Interviewer: What is the target?

Designer: A tRNA-specific adenosine deaminase from the Terrabacteria group. The site spans strand residues, neighboring loops and parts of helices.

Interviewer: Here is the target sequence: MPGKRENVISWDEFFMRAAVAASLRSKDPNTQVGACIADTNNRILSVGYNGTPSALNDDDFPWGTADDPLHDKHNYVIHAEANAILNYRGSLKDMAGATVYVTLFPCHECAKTLVQAGIGEVVYLDDKYCGTEDNLISKNILDRCGITYRQVQLGD

And the starting 65-residue binder: VDPGFDPEAMSGRMVKRYKKMFKNNVKIYKRKYKEAKAAGLKLDAESYKYRYEKWKEYLELLKLR

The two are predicted to dock like this:
């Protein structure tokens, strides 16, 4: 007699795959990052990916790095976590204790933003820049503010 | 060196807010662990148990302040 399906993916896998799906919309040629914010009831609040501000015409946008700061993409791109928070149309109170699933460990600027949004937990796929100054600062911010973080793997 | 969670660096107002948040999270993830375990959802149960225990650890550290 058949019961319910036993090989249902975990919620962690589901939300991280949603973050990966969001990253596929990124126009950044080098680094495509996606984020998914889930509440404590396993509802997706929002998704985001790294990109330019929506009002910016990106036909002339310099997606590369350059010596001239006006043509360096790093000065214009908004990170996936920040976009996920800003894409949410409800009250910021809904994010209290929520979990951010992100494909790349947050930078220190995003860590500050996650604290201010009331995020309780970060789940990441890749910690590519582990040990860098930015990474250590980001982890110090999350640690001192009581925001937990943990890595997951996707079975591929 | 990982500085870890340090409630001594928090203001009294922040301690009160975070204590409430951690207490709620302990309750939520303890319940989710029990439900996932009873449902035979092993990966979810393992995740919820880890998260429950982590929030409990942070809550206990915060209470010492």
């Amino acid at each position: 007699m058949p019961g319910k399906r036993e090989n249902v993916i975990s919620w962690d896998e589901f939300f991280m795959r949603a973050a990966v799906a969001a990253s596929l919309r990124s126009k950044d040629p080098n680094t495509q990052v996606g984020a998914c914010i889930a509440d404590t009831n396993n509802r997706i609040l929002s998704v985001g990916y790294n990109g330019t501000p929506s009002a910016l015409n990106d036909d002339d946008f310099p997606w590369g790095t350059a010596d001239d700061p006006l043509h360096d993409k790093h000065n214009y791109v908004i990170h996936a976590e920040a976009n996920a928070i800003l894409n949410y149309r409800g009250s910021l109170k809904d994010m209290a204790g929520a979990t951010v699933y992100v494909t790349l460990f947050p930078c220190h600027e995003c860590a500050k933003t996650l604290v201010q949004a009331g995020i309780g937990e970060v789940v990441y796929l890749d910690d590519k820049y582990c040990g860098t100054e930015d990474n250590l600062i980001s982890k110090n911010i999350l640690d001192r503010c009581g925001i937990t973080y943990r890595q997951v793997q996707l079975g591929d | 060196v990982d500085p870890g969670f340090d409630p001594e660096a928090m203001s009294g107002r922040m301690v009160k807010r975070y204590k409430k948040m951690f207490k709620n999270n302990v309750k939520i993830y303890k319940r989710k662990y029990k439900e996932a375990k009873a449902a035979g959802l092993k990966l979810d149960a393992e995740s919820y148990k880890y998260r429950y225990e982590k929030w409990k650890e942070y809550l206990e550290l915060l209470k010492l302040r």

Where does the evidence come from?

Designer: Every structure and outcome here is a computer prediction, not a measurement.

Interviewer: Each variant mutates the parent, the best binder so far. What about F5Q/D6L? In the binder's opening loop, F5 rests on target C145 and G146, while D6 grazes target D143 and R144.

Designer: It is computed to be unfavorable, with no reliable pose. Polar glutamine may cover that patch poorly, though D6L could also matter.

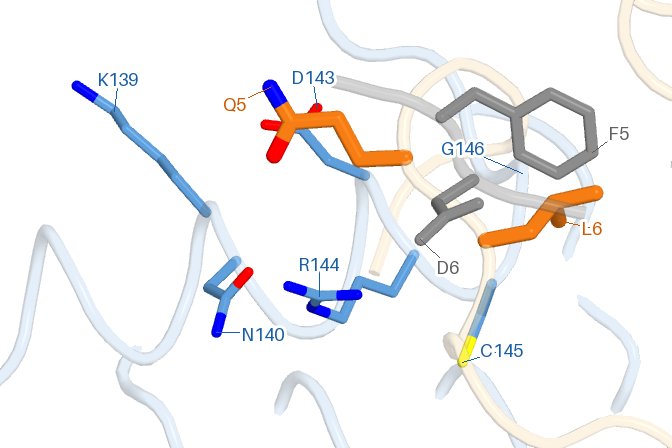
F5Q/D6L overlaid on the parent's pose near target D143 to G146, with old side chains gray, new ones orange and target residues blue. Here and below, any dashes link polar atoms that lie close in one sampled model; only those that persist from model to model count as bonds in the text.

Interviewer: And F5L/K54Q? K54, in the binder's second helix, lies against target T148.

Designer: This too is computed to be unfavorable, and its placement is uncertain. Leucine may not replace the flat ring, but K54Q confounds that reading.

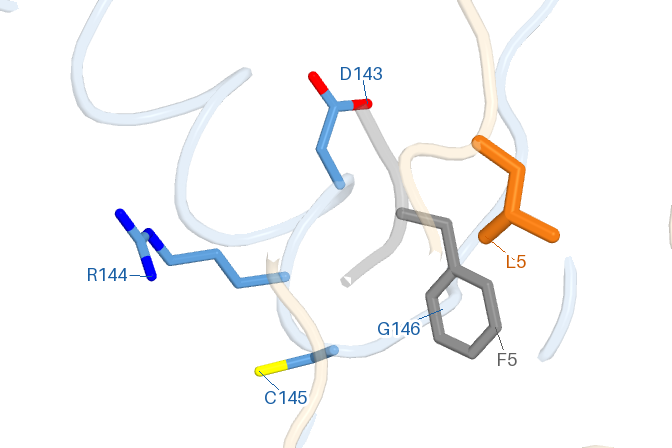
F5L beside target D143 to G146.

Interviewer: L41E/W55F? L41, in the loop between the binder's helices, has no lasting partner; W55 covers target G120 and T148.

Designer: The pair is computed to be strongly favorable and becomes the parent. E41 forms a salt bridge with target K4, and F55 stays on G120. Binder M21 now meets target G97 and G120, and binder N25 hydrogen-bonds to G97's backbone, although binder K32 loses its bond to target T40. Charge pairing and a smaller ring may both help.

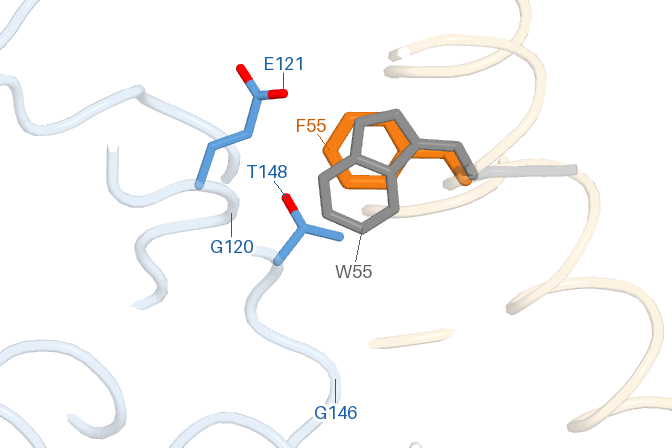
W55F among target G120, E121, G146 and T148.

Interviewer: M10W/D44T? Loop residue M10 brushes target R144 and C145. D44, in the second helix, touches target S10 and W11 and hydrogen-bonds to W11's backbone.

Designer: That is computed to be highly unfavorable, without a dependable pose. Threonine may miss the backbone bond, or tryptophan may crowd the loop.

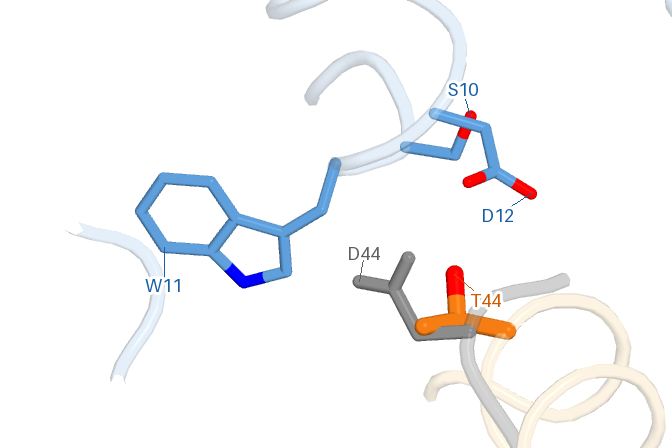
D44T on the parent's pose, near target S10, W11 and D12.

Interviewer: What about M10L/D44S, at the same positions?

Designer: Again it is computed to be very unfavorable, with no clear docking. Both variants remove a carboxylate well suited to accepting a backbone hydrogen bond, but both also replace M10.

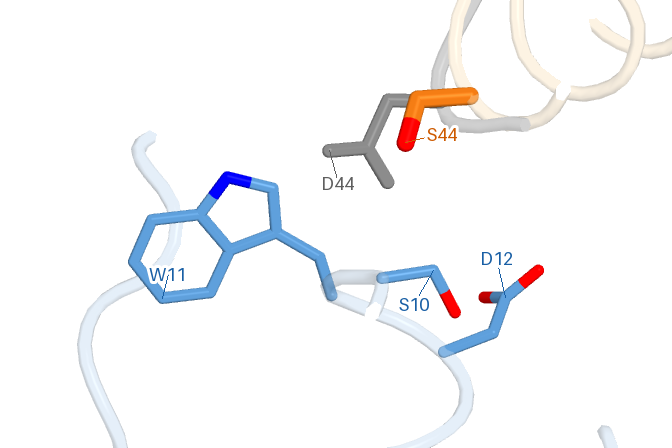
D44S on the parent's pose, beside target S10, W11 and D12.

Interviewer: Y29D/S47Y? Y29, in the first helix, leans on target T40; S47, in the second, hydrogen-bonds to target D12.

Designer: The change is computed to be sharply unfavorable, leaving the pose unresolved. Aspartate offers less packing surface, and tyrosine may be too large for serine's place.

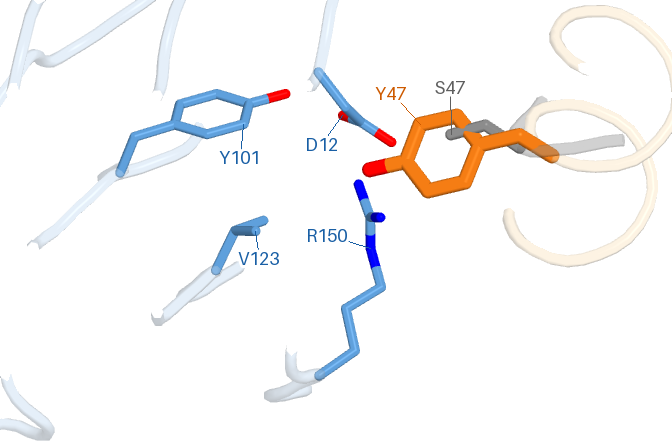
S47Y on the parent's pose, with target D12, Y101 and R150.

Interviewer: F5M/E41N? F5 now contacts target R144 through G146, and E41 pairs with target K4.

Designer: Together they are computed to be markedly unfavorable, and no trustworthy pose emerges. Losing the ring, the charge or both could explain it.

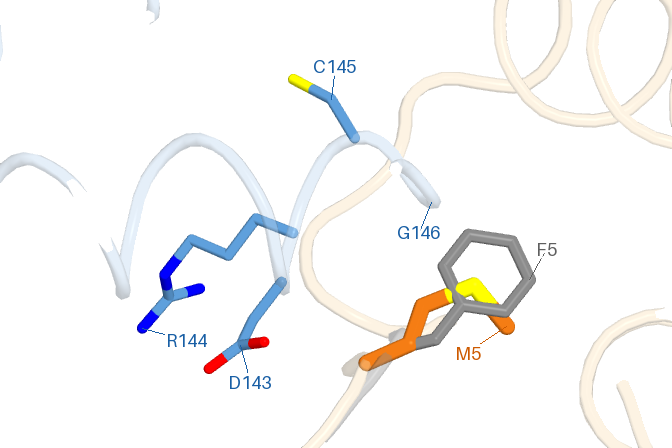
F5M next to target D143 to G146.

Interviewer: I28S/S47N alters the first helix's I28, which sits on target T40, and the serine bonded to target D12.

Designer: It is computed to be heavily unfavorable, with no settled placement. Serine gives up nonpolar bulk, while asparagine may have the wrong reach for D12.

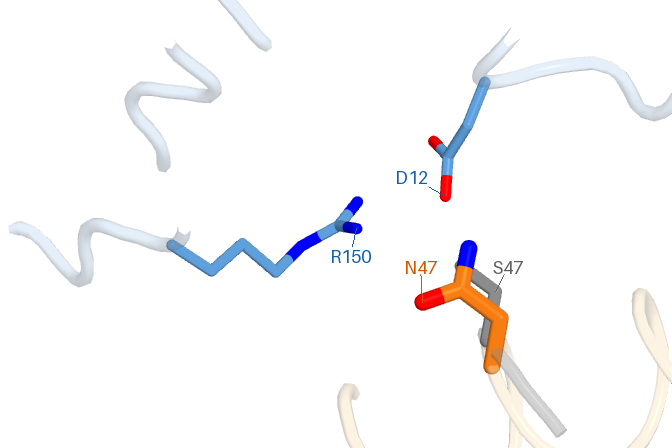
S47N on the parent's pose, near target D12 and R150.

Interviewer: L43N/S47D changes that serine along with second-helix L43, which skims target S10.

Designer: This is computed to be strongly unfavorable, again without a reliable pose. Aspartate would plausibly repel D12, though L43N may contribute.

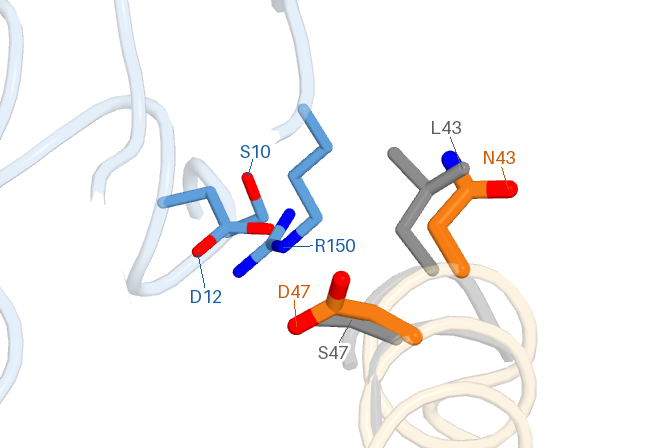
L43N/S47D on the parent's pose, by target S10, D12 and R150.

Interviewer: Y18L alone? This first-helix tyrosine presses on target C145.

Designer: The mutation is computed to be favorable and is carried forward. Leucine only brushes C145, but binder M10 now lies against it, and binder P3 reaches target N140. A smaller side chain may let the opening loop settle closer.

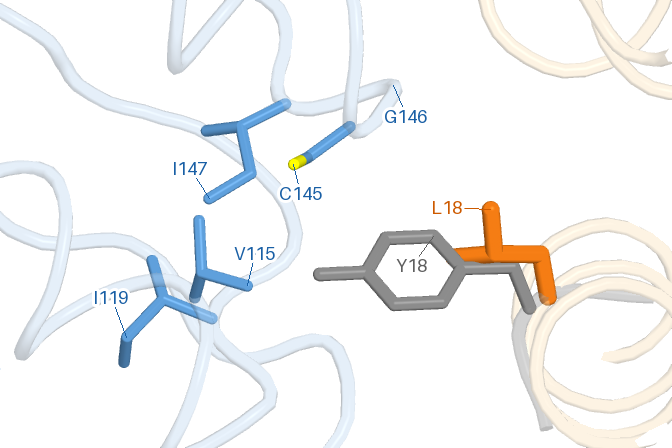
Y18L among target V115, I119, C145 and G146.

Interviewer: F22V/S47G? First-helix F22 covers target G146, and S47 still bonds to target D12.

Designer: The variant is computed to be very unfavorable. Neither new residue holds a contact. Binder Y50 and R51 gain hydrogen bonds to target T148 and Y101, but packing elsewhere is lost. Valine may be too short, and glycine drops the hydroxyl and can loosen a helix.

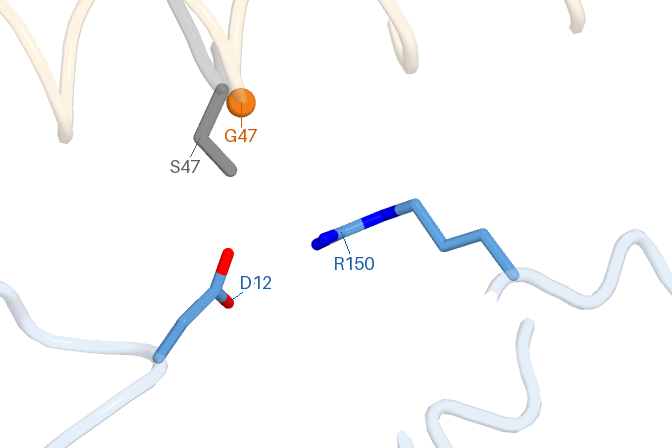
S47G near target D12 and R150.

Interviewer: M21A? That first-helix methionine lies across target G97 and G120.

Designer: By itself it is computed to be severely unfavorable, with no convincing pose. Glycines leave backbone exposed, which methionine can cover and alanine probably cannot reach.

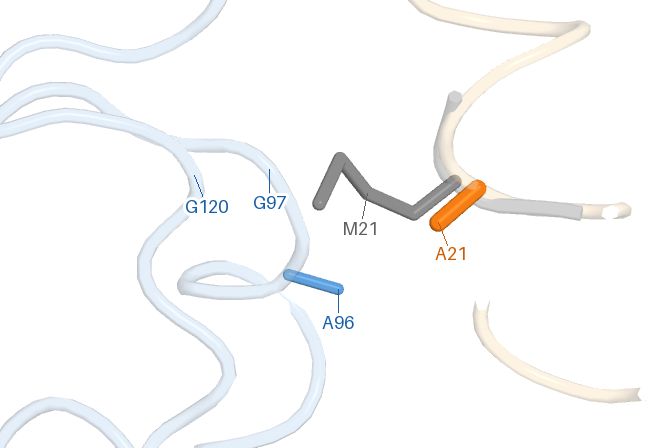
M21A on the parent's pose, facing target A96, G97 and G120.

Interviewer: F22Y/Y58R? Both rings touch target G146, and Y58, in the second helix, also meets target T148.

Designer: This pair is computed to be favorable, giving a new parent. Both new residues hydrogen-bond to G146's backbone, and R58 keeps the T148 contact. Binder M14 replaces M10 on target C145, and binder L18 reaches G146, though binder D2 nears the like-charged target D143. Satisfying exposed backbone probably helps, but the credit cannot be divided.

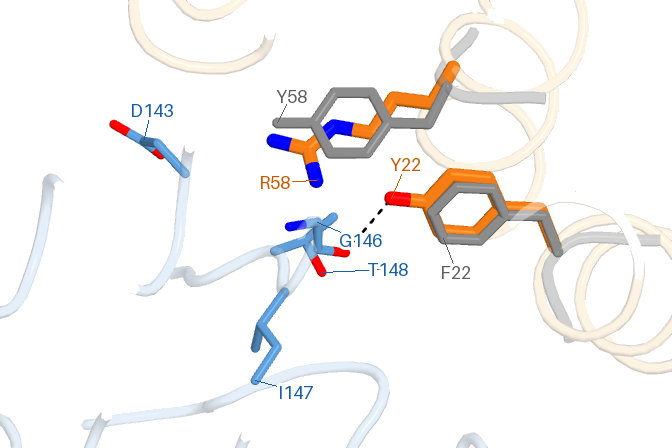
F22Y/Y58R around target G146, I147 and T148.

Interviewer: G4W/R58V? Loop residue G4 lightly touches target D143 and R144; R58 has the contacts you just described.

Designer: It is computed to be highly unfavorable, and the docking is uncertain. Valine's side chain cannot donate a hydrogen bond, and tryptophan may strain the loop.

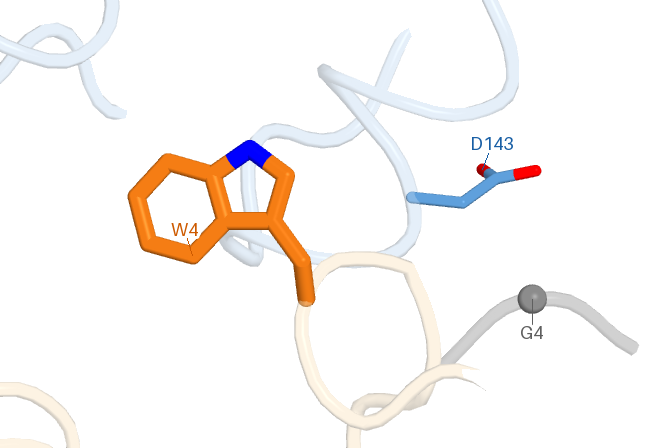
G4W on the parent's pose, beside target D143.

Interviewer: K32L? This first-helix lysine only grazes target T40, N41 and N42.

Designer: Even so, the mutation is computed to be strongly unfavorable. Leucine skims T40, and binder Y29 loses its contact there. This polar loop may prefer lysine, but the contacts hardly explain so large an effect.

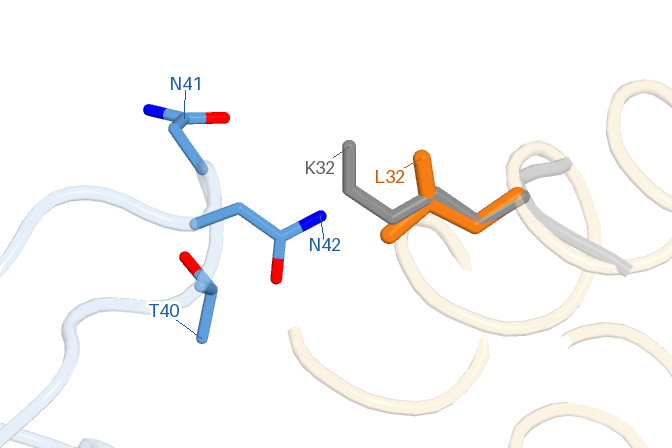
K32L beside target T40, N41 and N42.

Interviewer: D44S/F55Y? D44 still bonds to target W11's backbone, and F55 now rests on target E121 and T148.

Designer: The combination is computed to be very unfavorable. Y55 hydrogen-bonds to target G120's backbone, but S44 loses the W11 bond and scarcely touches the target. That loss fits the earlier D44 variants, although none isolates it.

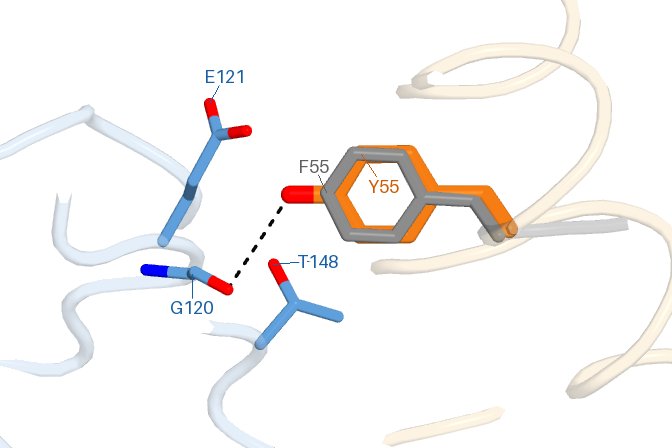
F55Y among target G120, E121 and T148.

Interviewer: Which design comes out best?

Designer: The one carrying Y18L/F22Y/L41E/W55F/Y58R, predicted to be far better than the start, with a confidently modelled interface: VDPGFDPEAMSGRMVKRLKKMYKNNVKIYKRKYKEAKAAGEKLDAESYKYRYEKFKERLELLKLR

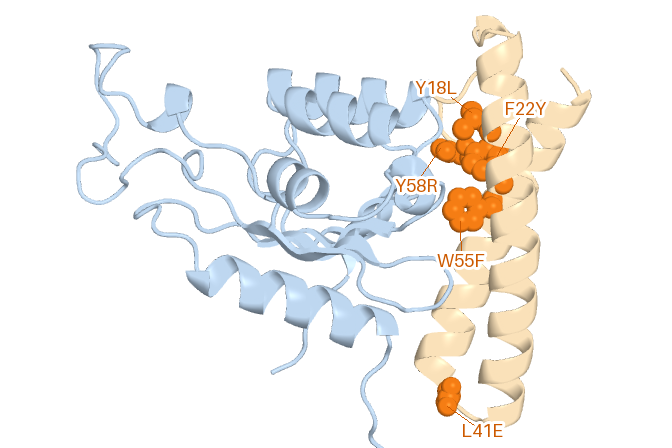
The final complex, with the target pale blue, the binder pale orange and mutated side chains as orange spheres.

Interviewer: So what does this target want from a binder?

Designer: The predictions favor covering exposed backbone and meeting it with hydrogen bonds. Single mutations give the clearest evidence: methionine over alanine at binder position 21, across target G97 and G120; leucine over tyrosine at 18, near target C145; and lysine over leucine at 32, beside target T40.

Paired mutations suggest donors such as Y22 and R58 for target G146, phenylalanine at 5 and 55, and an acidic E41 for target K4. They also favor keeping D44 for target W11's backbone, a small hydroxyl at 47 for target D12, and I28 and Y29 against target T40. Binder R51, never varied, forms salt bridges with target D12 and E121.

The predictions argue against shortening the side chains that reach backbone, removing the carboxylate at 44, or placing bulk or negative charge at 47.